The target was an archaeal PRC-barrel domain-containing protein, possibly just one domain of it. Its site was built mostly from loops, with a hydrophobic patch bordered by acidic, basic and polar side chains.

Target sequence: MAIFSNEIFGRDVVDSHNEKLGEIRDFVIDKLSGSVTQIVVKLEANLDPGMLPWEYHNGLLNIPIDDVSRISNRIHLRK

Starting nanobody (VHH): QVQLVESGGALVQPGGSLRLSCAASGFTLGFPIMRWYRQAPGKEREWVAGINLRYGIIKYEDSVKGRFTISRDDARNTVYLQMNSLKPEDTAVYYCAKSRRYTGDDDVDYWGQGTQVTVSS

The predicted pose of the binder on its target:
């Protein structure tokens, strides 16, 4: 049911069609609630962030945690 | 295999409007990126506009922003390019293209045949 963060970092992040978007590098935690609110994903070098619906800064995507459907050996997005 | 057929090119006067169509058939869901390109005589082909059909994200080249608009009819598997306020500089053969990946505009998997747009008084 639960997983440690050091087991997750570096895993592939894939969209709902199993296309790789990148690798998870960090979590964004709301310091008022302690909740994870976003994942930080290092975008694949050949992908155009302007064609994706997530915020992009300096090679990194910020993906809302609500867009994560499940975690396996890869991080699966709902969309 | 995806097939793309452009239509709607014509001769129009400066300031006029045209709507181009790009009808797609075959396995189109695996190729969510659709782009419009154009090539004027003696010039390199240039990107005009694009859409990620999966997420509805649209981008335009700066010289056409505010004049050209992409729209879609998913039931007909067709994407449109509405071209308003046409200028002689818009004269070109217009191509639609589809791609599998969310890559830059150089990563095209399928091209259409092209449709001629001529803007002349």
């Amino acid at each position: 049911m639960a997983i440690f963060s050091n087991e997750i970092f570096g895993r592939d992040v894939v969209d709902s069609h199993n296309e790789k978007l990148g690798e998870i590098r960090d979590f964004v935690i709301d310091k008022l609630s302690g909740s994870v609110t976003q994942i930080v994903v290092k975008l694949e070098a050949n992908l155009d962030p302007g064609m994706l619906p997530w915020e992009y800064h300096n090679g990194l995507l910020n993906i809302p945690i609500d867009d994560v459907s499940r975690i396996s050996n890869r991080i699966h997005l709902r969309k | 295999q995806v097939q793309l057929v452009e239509s709607g090119g014509a001769l129009v006067q400066p300031g006029g409007s045209l709507r181009l169509s790009c009808a797609a058939s075959g396995f189109t869901l695996g190729f969510p990126i659709m782009r419009w390109y154009r090539q004027a005589p003696g010039k390199e082909r240039e990107w005009v506009a694009g859409i990620n059909l999966r997420y509805g994200i649209i981008k335009y080249e700066d010289s056409v922003k505010g004049r050209f608009t992409i729209s879609r009819d998913d039931a007909r598997n067709t994407v449109y390019l509405q071209m308003n306020s046409l200028k002689p500089e818009d004269t070109a053969v217009y191509y639609c293209a589809k791609s599998r990946r969310y890559t830059g505009d150089d990563d095209v998997d399928y091209w259409g045949q092209g449709t001629q747009v001529t803007v002349s008084s």

Residues are numbered sequentially along each chain, rather than by an antibody scheme, and every substitution was in the nanobody. On the target, Leu21, Met51, Leu52, Pro53 and Trp54 supplied the nonpolar surface, with Asp15, His17, Glu19, Asn46, Asp48 and Lys79 around it. All structures and binding effects described here were computed, and none was measured.

The first candidate combined p.Ile57Tyr in CDR2 with p.Thr103Ile in CDR3. The starting nanobody could not be placed reliably on the target, so what any of its residues touched was unknown. Predicted binding was reduced, and the placement stayed uncertain. Added bulk may have been unwelcome at either position.

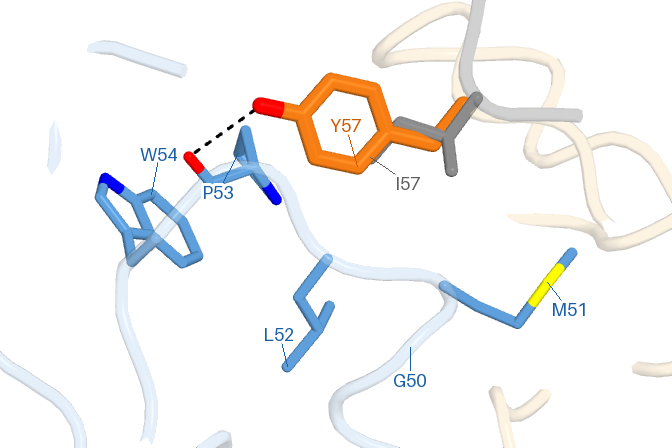
The p.Ile57Tyr substitution beside target Gly50 to Trp54, with the old side chain in gray, the new one in orange and target residues in blue. In every panel, a dashed line is a polar contact in that particular model; some don't hold up in repeat predictions, and the text doesn't count them.

Again from the starting sequence, p.Tyr55Phe removed a hydroxyl in CDR2 and p.Arg100Lys exchanged one cation for another in CDR3. Predicted binding was essentially unchanged, and neither was kept. No dependable contacts emerged, but retaining both ring and charge may explain the tolerance.

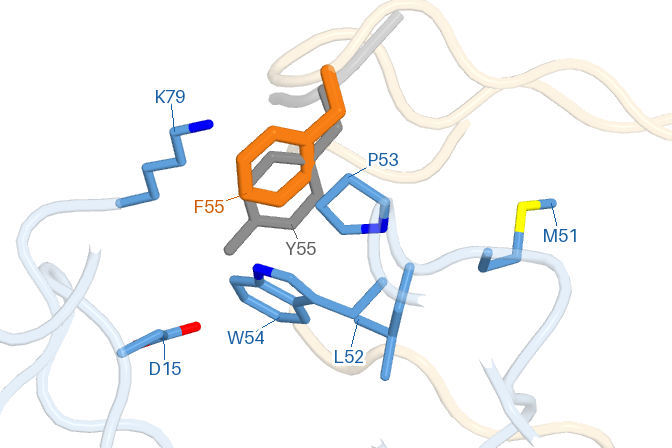
The p.Tyr55Phe substitution with target Asp15, Met51 to Trp54, and Lys79.

The next candidate replaced two arginines, through p.Arg54Ser in CDR2 and p.Arg101Ile in CDR3. Its predicted affinity was lower. Losing long, charged side chains might have mattered, although without a trustworthy complex neither loss could be blamed.

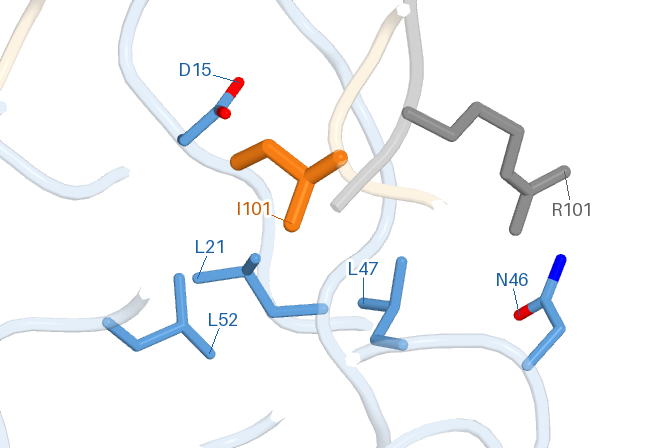
The p.Arg101Ile substitution with target Asp15, Leu21, Asn46, Leu47 and Leu52.

Two valines came in together: p.Ile57Val trimmed a carbon, and p.Thr103Val swapped a hydroxyl for a methyl. Predicted binding was about the same, so the starting sequence remained the current lead. This candidate did, however, settle into an interpretable orientation. Its Val57 rested against target Met51, Leu52 and Pro53, a reasonable setting for an aliphatic group, while its Val103 only grazed target Asn46, Leu47 and Asp48.

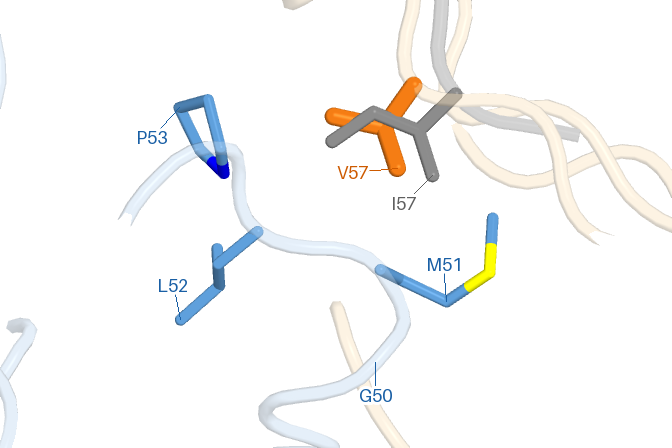
The p.Ile57Val substitution beside target Gly50, Met51, Leu52 and Pro53.

Within CDR2, p.Arg54Thr and p.Lys59His replaced two basic residues with shorter, largely neutral ones. The pair was predicted to impair binding. The geometry was unresolved, so a cost from shedding positive charge near a partly acidic site was only a conjecture.

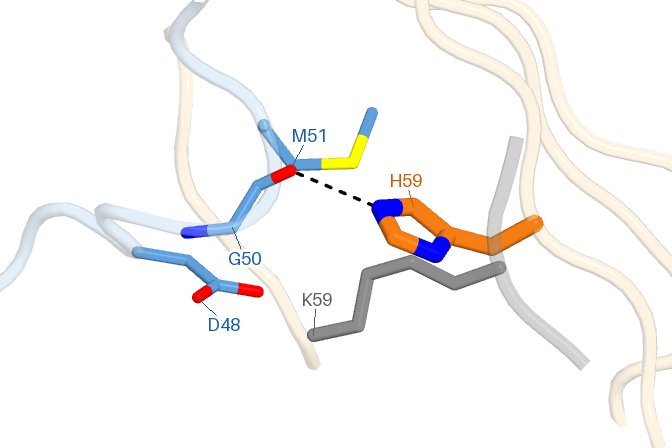
The p.Lys59His substitution with target Asp48, Gly50 and Met51.

Another candidate paired p.Ile57Val with p.Tyr55Leu, exchanging an aromatic ring for a branched chain. Predicted affinity was lower, with no reliable placement. Because the same valine had been tolerated earlier, loss of the ring seemed the likelier cause.

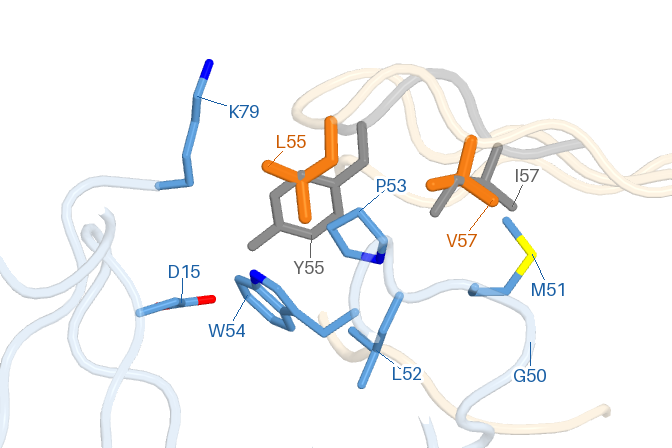
The p.Tyr55Leu and p.Ile57Val substitutions with target Asp15, Gly50 to Trp54, and Lys79.

The substitutions p.Ile33Glu in CDR1 and p.Tyr55Asp in CDR2 put carboxylates in place of two largely hydrophobic side chains. Predicted binding was reduced. Contacts could not be assigned, but charged groups are costly to bury, and the site already carried several acids.

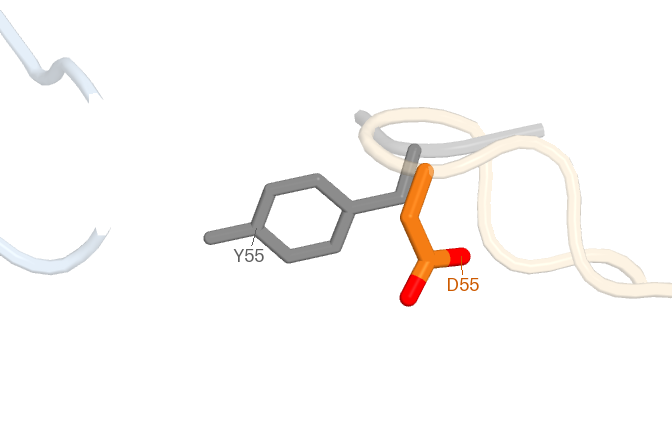
The p.Tyr55Asp substitution, with the old binder laid onto the new pose and no target residue near enough to draw.

Next, p.Asn52Gln lengthened a CDR2 amide while p.Tyr55His introduced a smaller, more polar ring. Together they were predicted to impair binding. The complex remained ill-defined, leaving open whether the amide's reach or the ring's character mattered more.

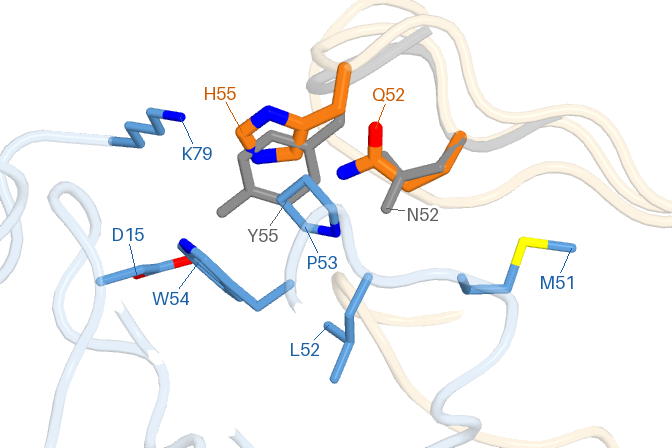
The p.Tyr55His and p.Asn52Gln substitutions with target Asp15, Met51 to Trp54, and Lys79.

The following candidate carried p.Arg54Lys in CDR2 and p.Thr103Ser in CDR3. Predicted binding was effectively unchanged, and the pair was set aside. No firm orientation appeared; preserving the charge and the hydroxyl presumably left both loops much as they had been.

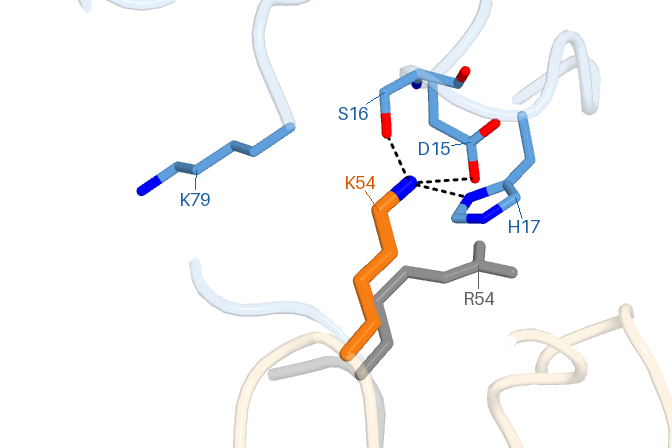
The p.Arg54Lys substitution with target Asp15, Ser16, His17 and Lys79.

All three CDRs changed at once with p.Ile33Leu, p.Tyr55Ile and p.Tyr102Asn. Predicted affinity was lower. Removing two tyrosines plausibly took away useful packing surface, though the model was too uncertain to show where.

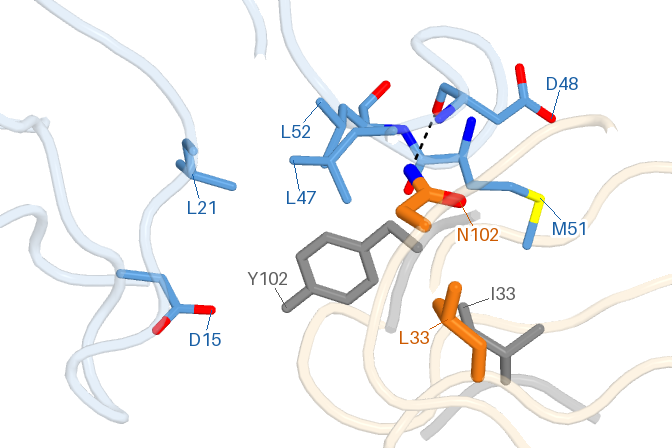
The p.Tyr102Asn and p.Ile33Leu substitutions with target Asp15, Leu21, Leu47, Asp48, Met51 and Leu52.

In CDR2, p.Asn52Val removed an amide, p.Tyr55His shrank the ring and p.Ile57Glu added a charge. Predicted binding was reduced, again without interpretable contacts. Every candidate lacking a six-membered aromatic ring at nanobody position 55 had now fallen behind, although each also carried other substitutions.

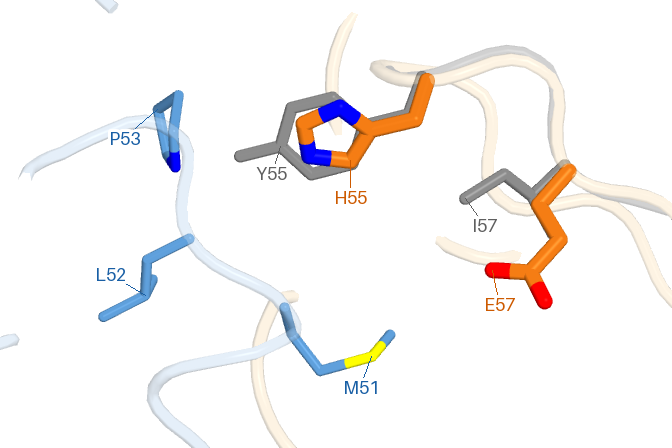
The p.Tyr55His and p.Ile57Glu substitutions near target Met51, Leu52 and Pro53, with the old binder laid onto the new pose.

Small hydroxyl-bearing residues entered through p.Ile51Thr in CDR2 and p.Arg100Ser in CDR3. They were predicted to impair binding, and the uncertain complex offered no explanation. An isoleucine at the base of CDR2 often packs into the nanobody's own fold, so loop support may have suffered.

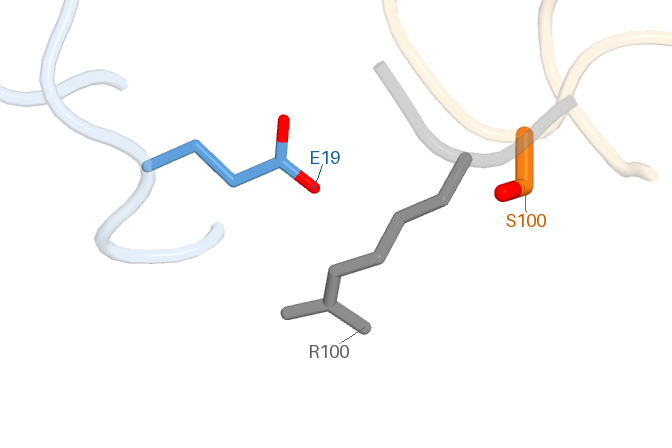
The p.Arg100Ser substitution with target Glu19.

Still on the starting sequence, p.Phe31Tyr added a hydroxyl in CDR1 and p.Arg54Tyr replaced a CDR2 cation with an aromatic ring. Predicted binding was greatly improved, and this candidate became the current lead. In its well-defined complex, nanobody Tyr54 lay against target His17, whereas nanobody Tyr31 had no consistent partner. Ring packing on the histidine may have helped orient the binder, but the two substitutions were never separated.

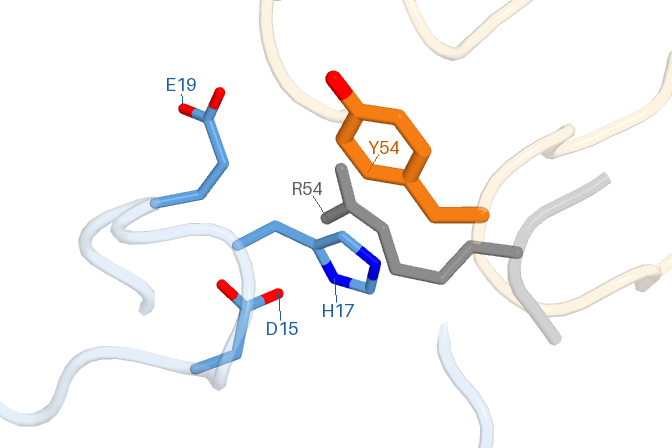
The p.Arg54Tyr substitution with target Asp15, His17 and Glu19.

On that background came p.Ile57Leu and p.Arg101Asn. The isoleucine had sat against target Met51, Leu52 and Pro53, while the arginine had brushed target Glu19, Glu44 and Leu47. Predicted affinity was much lower, and the defined orientation was lost. Leucine branches farther from the backbone and may have fitted the patch poorly, though losing the arginine could also have contributed.

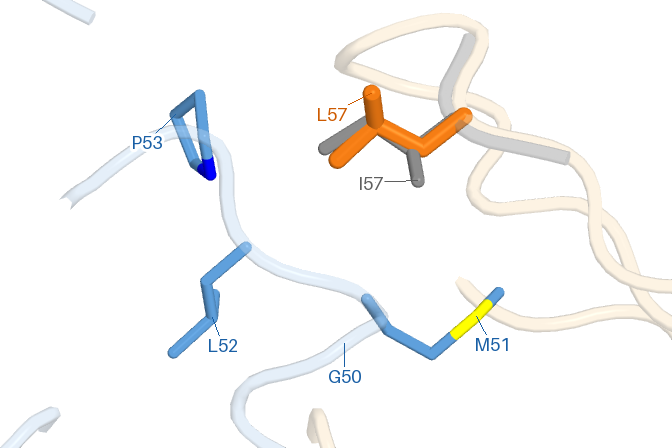
The p.Ile57Leu substitution beside target Gly50 to Pro53.

The next candidate combined p.Ile51Phe with p.Gly104Arg. The isoleucine had made only glancing contact with target Met51, and the CDR3 glycine had shared a main-chain hydrogen bond with target Asn46. Predicted binding was sharply reduced, with no credible placement. Either larger side chain might have distorted its loop or prevented close approach.

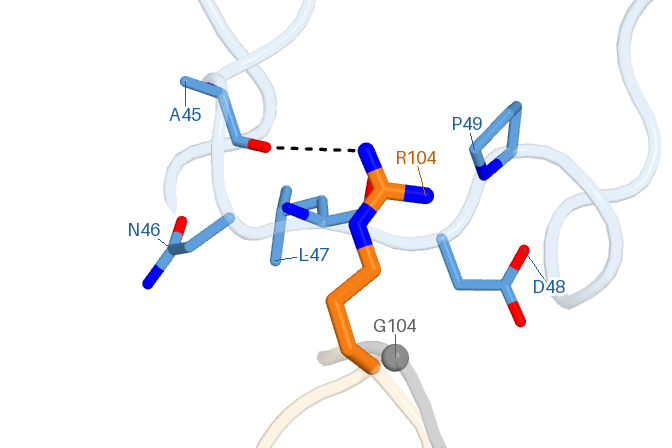
The p.Gly104Arg substitution beside target Ala45 to Pro49.

Then came p.Asn52Ile and p.Tyr102Arg. The asparagine had packed against target Met51 and hydrogen-bonded to its backbone. The tyrosine had contacted target Asp15, Glu19, Leu21 and Leu52, with a hydrogen bond to that aspartate and a main-chain one to target Asp48. The pair was predicted to impair binding severely, and the complex became uncertain. Isoleucine's side chain cannot hydrogen-bond, and arginine is a poor replacement for a ring among leucines, so either could have been responsible.

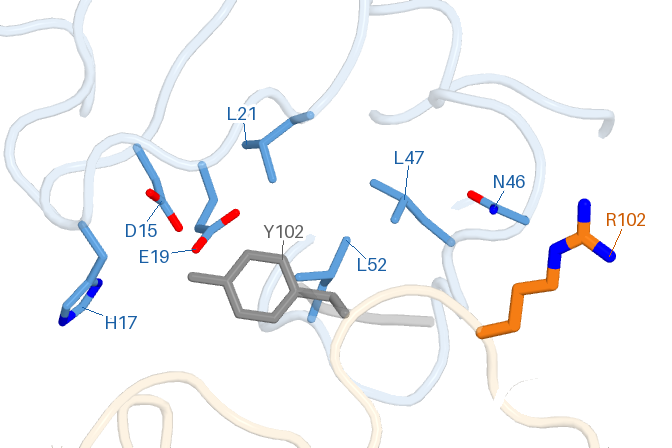
The p.Tyr102Arg substitution, laid onto the earlier design's pose, with target residues including Asp15, Glu19, Leu21 and Leu52.

With p.Asn52Tyr and p.Ile57Thr, the amide bonded to target Met51 became a phenol, and the isoleucine covering target Met51 to Pro53 became a small alcohol. Predicted affinity was far lower, and no new contacts could be trusted. Crowding at the first position and added polarity at the second were both plausible causes.

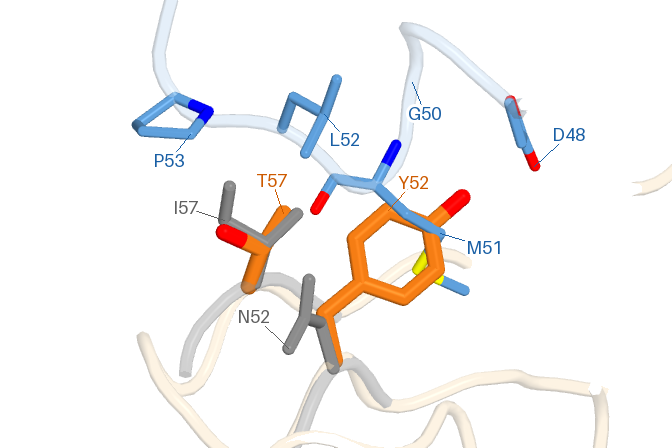
The p.Ile57Thr and p.Asn52Tyr substitutions, laid onto the earlier design's pose, with target Asp48 and Gly50 to Pro53.

The p.Ile57Val substitution returned, now with p.Asp105Pro in CDR3. In the current lead, the isoleucine lay on target Met51, Leu52 and Pro53, and the aspartate had no persistent contact. Predicted binding was improved, and both substitutions were carried forward. The valine kept the same partners, while the proline lightly touched target Asp48. Proline may have stiffened CDR3 or relieved repulsion between the two acids, but it was never tested alone.

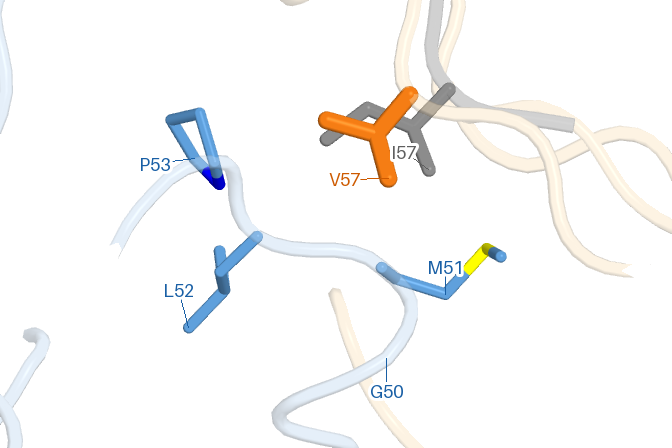
The p.Ile57Val substitution with target Gly50, Met51, Leu52 and Pro53.

To this lead were added p.Pro32Gly, p.Tyr54Val and p.Gly104Pro. The CDR1 proline had lacked a regular partner, the tyrosine had leaned on target His17, and the glycine by now only skimmed target Asn46 and Asp48. Predicted affinity was higher, and all three were retained. Nanobody Val54 met target Lys79 and nanobody Pro104 packed against target Asp48, while the new glycine made no lasting contact.

Elsewhere, nanobody Tyr31 gained packing against target Asp15 and His17 and a hydrogen bond to the aspartate. Nanobody Tyr55 gave up its own bond and packing with that aspartate, and nanobody Asn52 lost its packing on target Met51. A more flexible CDR1 and a stiffer CDR3 may have allowed this rearrangement, though no single substitution could be credited.

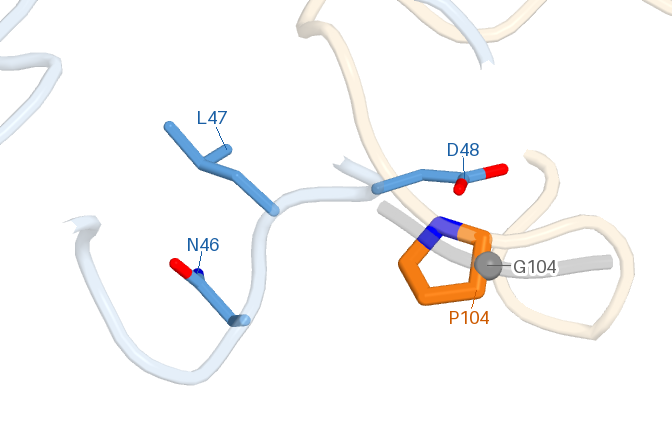
The p.Gly104Pro substitution with target Asn46, Leu47 and Asp48.

That candidate was the best overall, with a confidently modelled interface and predicted binding far better than at the start. It carried p.Phe31Tyr, p.Pro32Gly, p.Arg54Val (by way of tyrosine), p.Ile57Val, p.Gly104Pro and p.Asp105Pro.

Final nanobody: QVQLVESGGALVQPGGSLRLSCAASGFTLGYGIMRWYRQAPGKEREWVAGINLVYGVIKYEDSVKGRFTISRDDARNTVYLQMNSLKPEDTAVYYCAKSRRYTPPDDVDYWGQGTQVTVSS

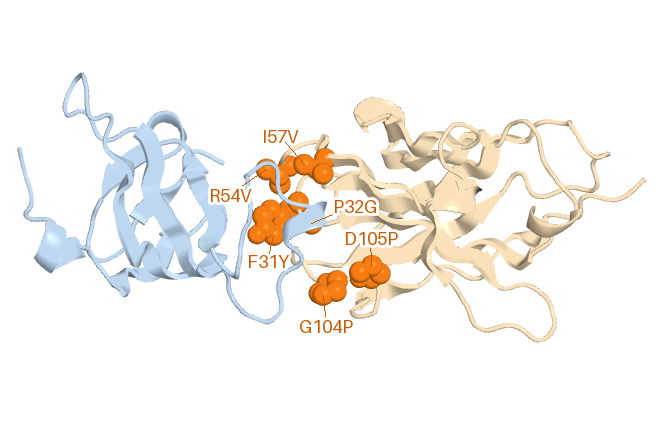
The whole final complex, with the target in pale blue, the nanobody in pale orange and side chains that differ from the start as orange spheres.

Taken together, the predictions favored a binder that covered the target's Met51 to Trp54 stretch with CDR2. They preferred a beta-branched hydrophobic residue, valine or isoleucine, at nanobody position 57, and a six-membered aromatic ring at 55, where tyrosine lay against target Leu52, Pro53, Trp54 and Lys79 and hydrogen-bonded to the lysine's backbone. The short amide of nanobody Asn52 bonded to the backbone of target Met51, while nanobody Ile33 and Lys59 packed against that methionine. At nanobody position 54, the better candidates had an uncharged packing residue, tyrosine or valine.

Around this patch, the models favored nanobody Tyr31 bonding to target Asp15, and nanobody Tyr102 resting on target Leu21 and Leu52. Target Asp48 was held by the main chain of that second tyrosine, a salt bridge from nanobody Arg35 and packing from nanobody Pro104, itself followed by another proline. The predictions disfavored polar or differently shaped side chains at nanobody position 57, loss of the aromatic rings at 55 and 102, replacement of its Ile51, Asn52 or Arg101, acids facing the hydrophobic patch, and arginine at 104. Because substitutions always came in groups, each of these preferences remained an inference.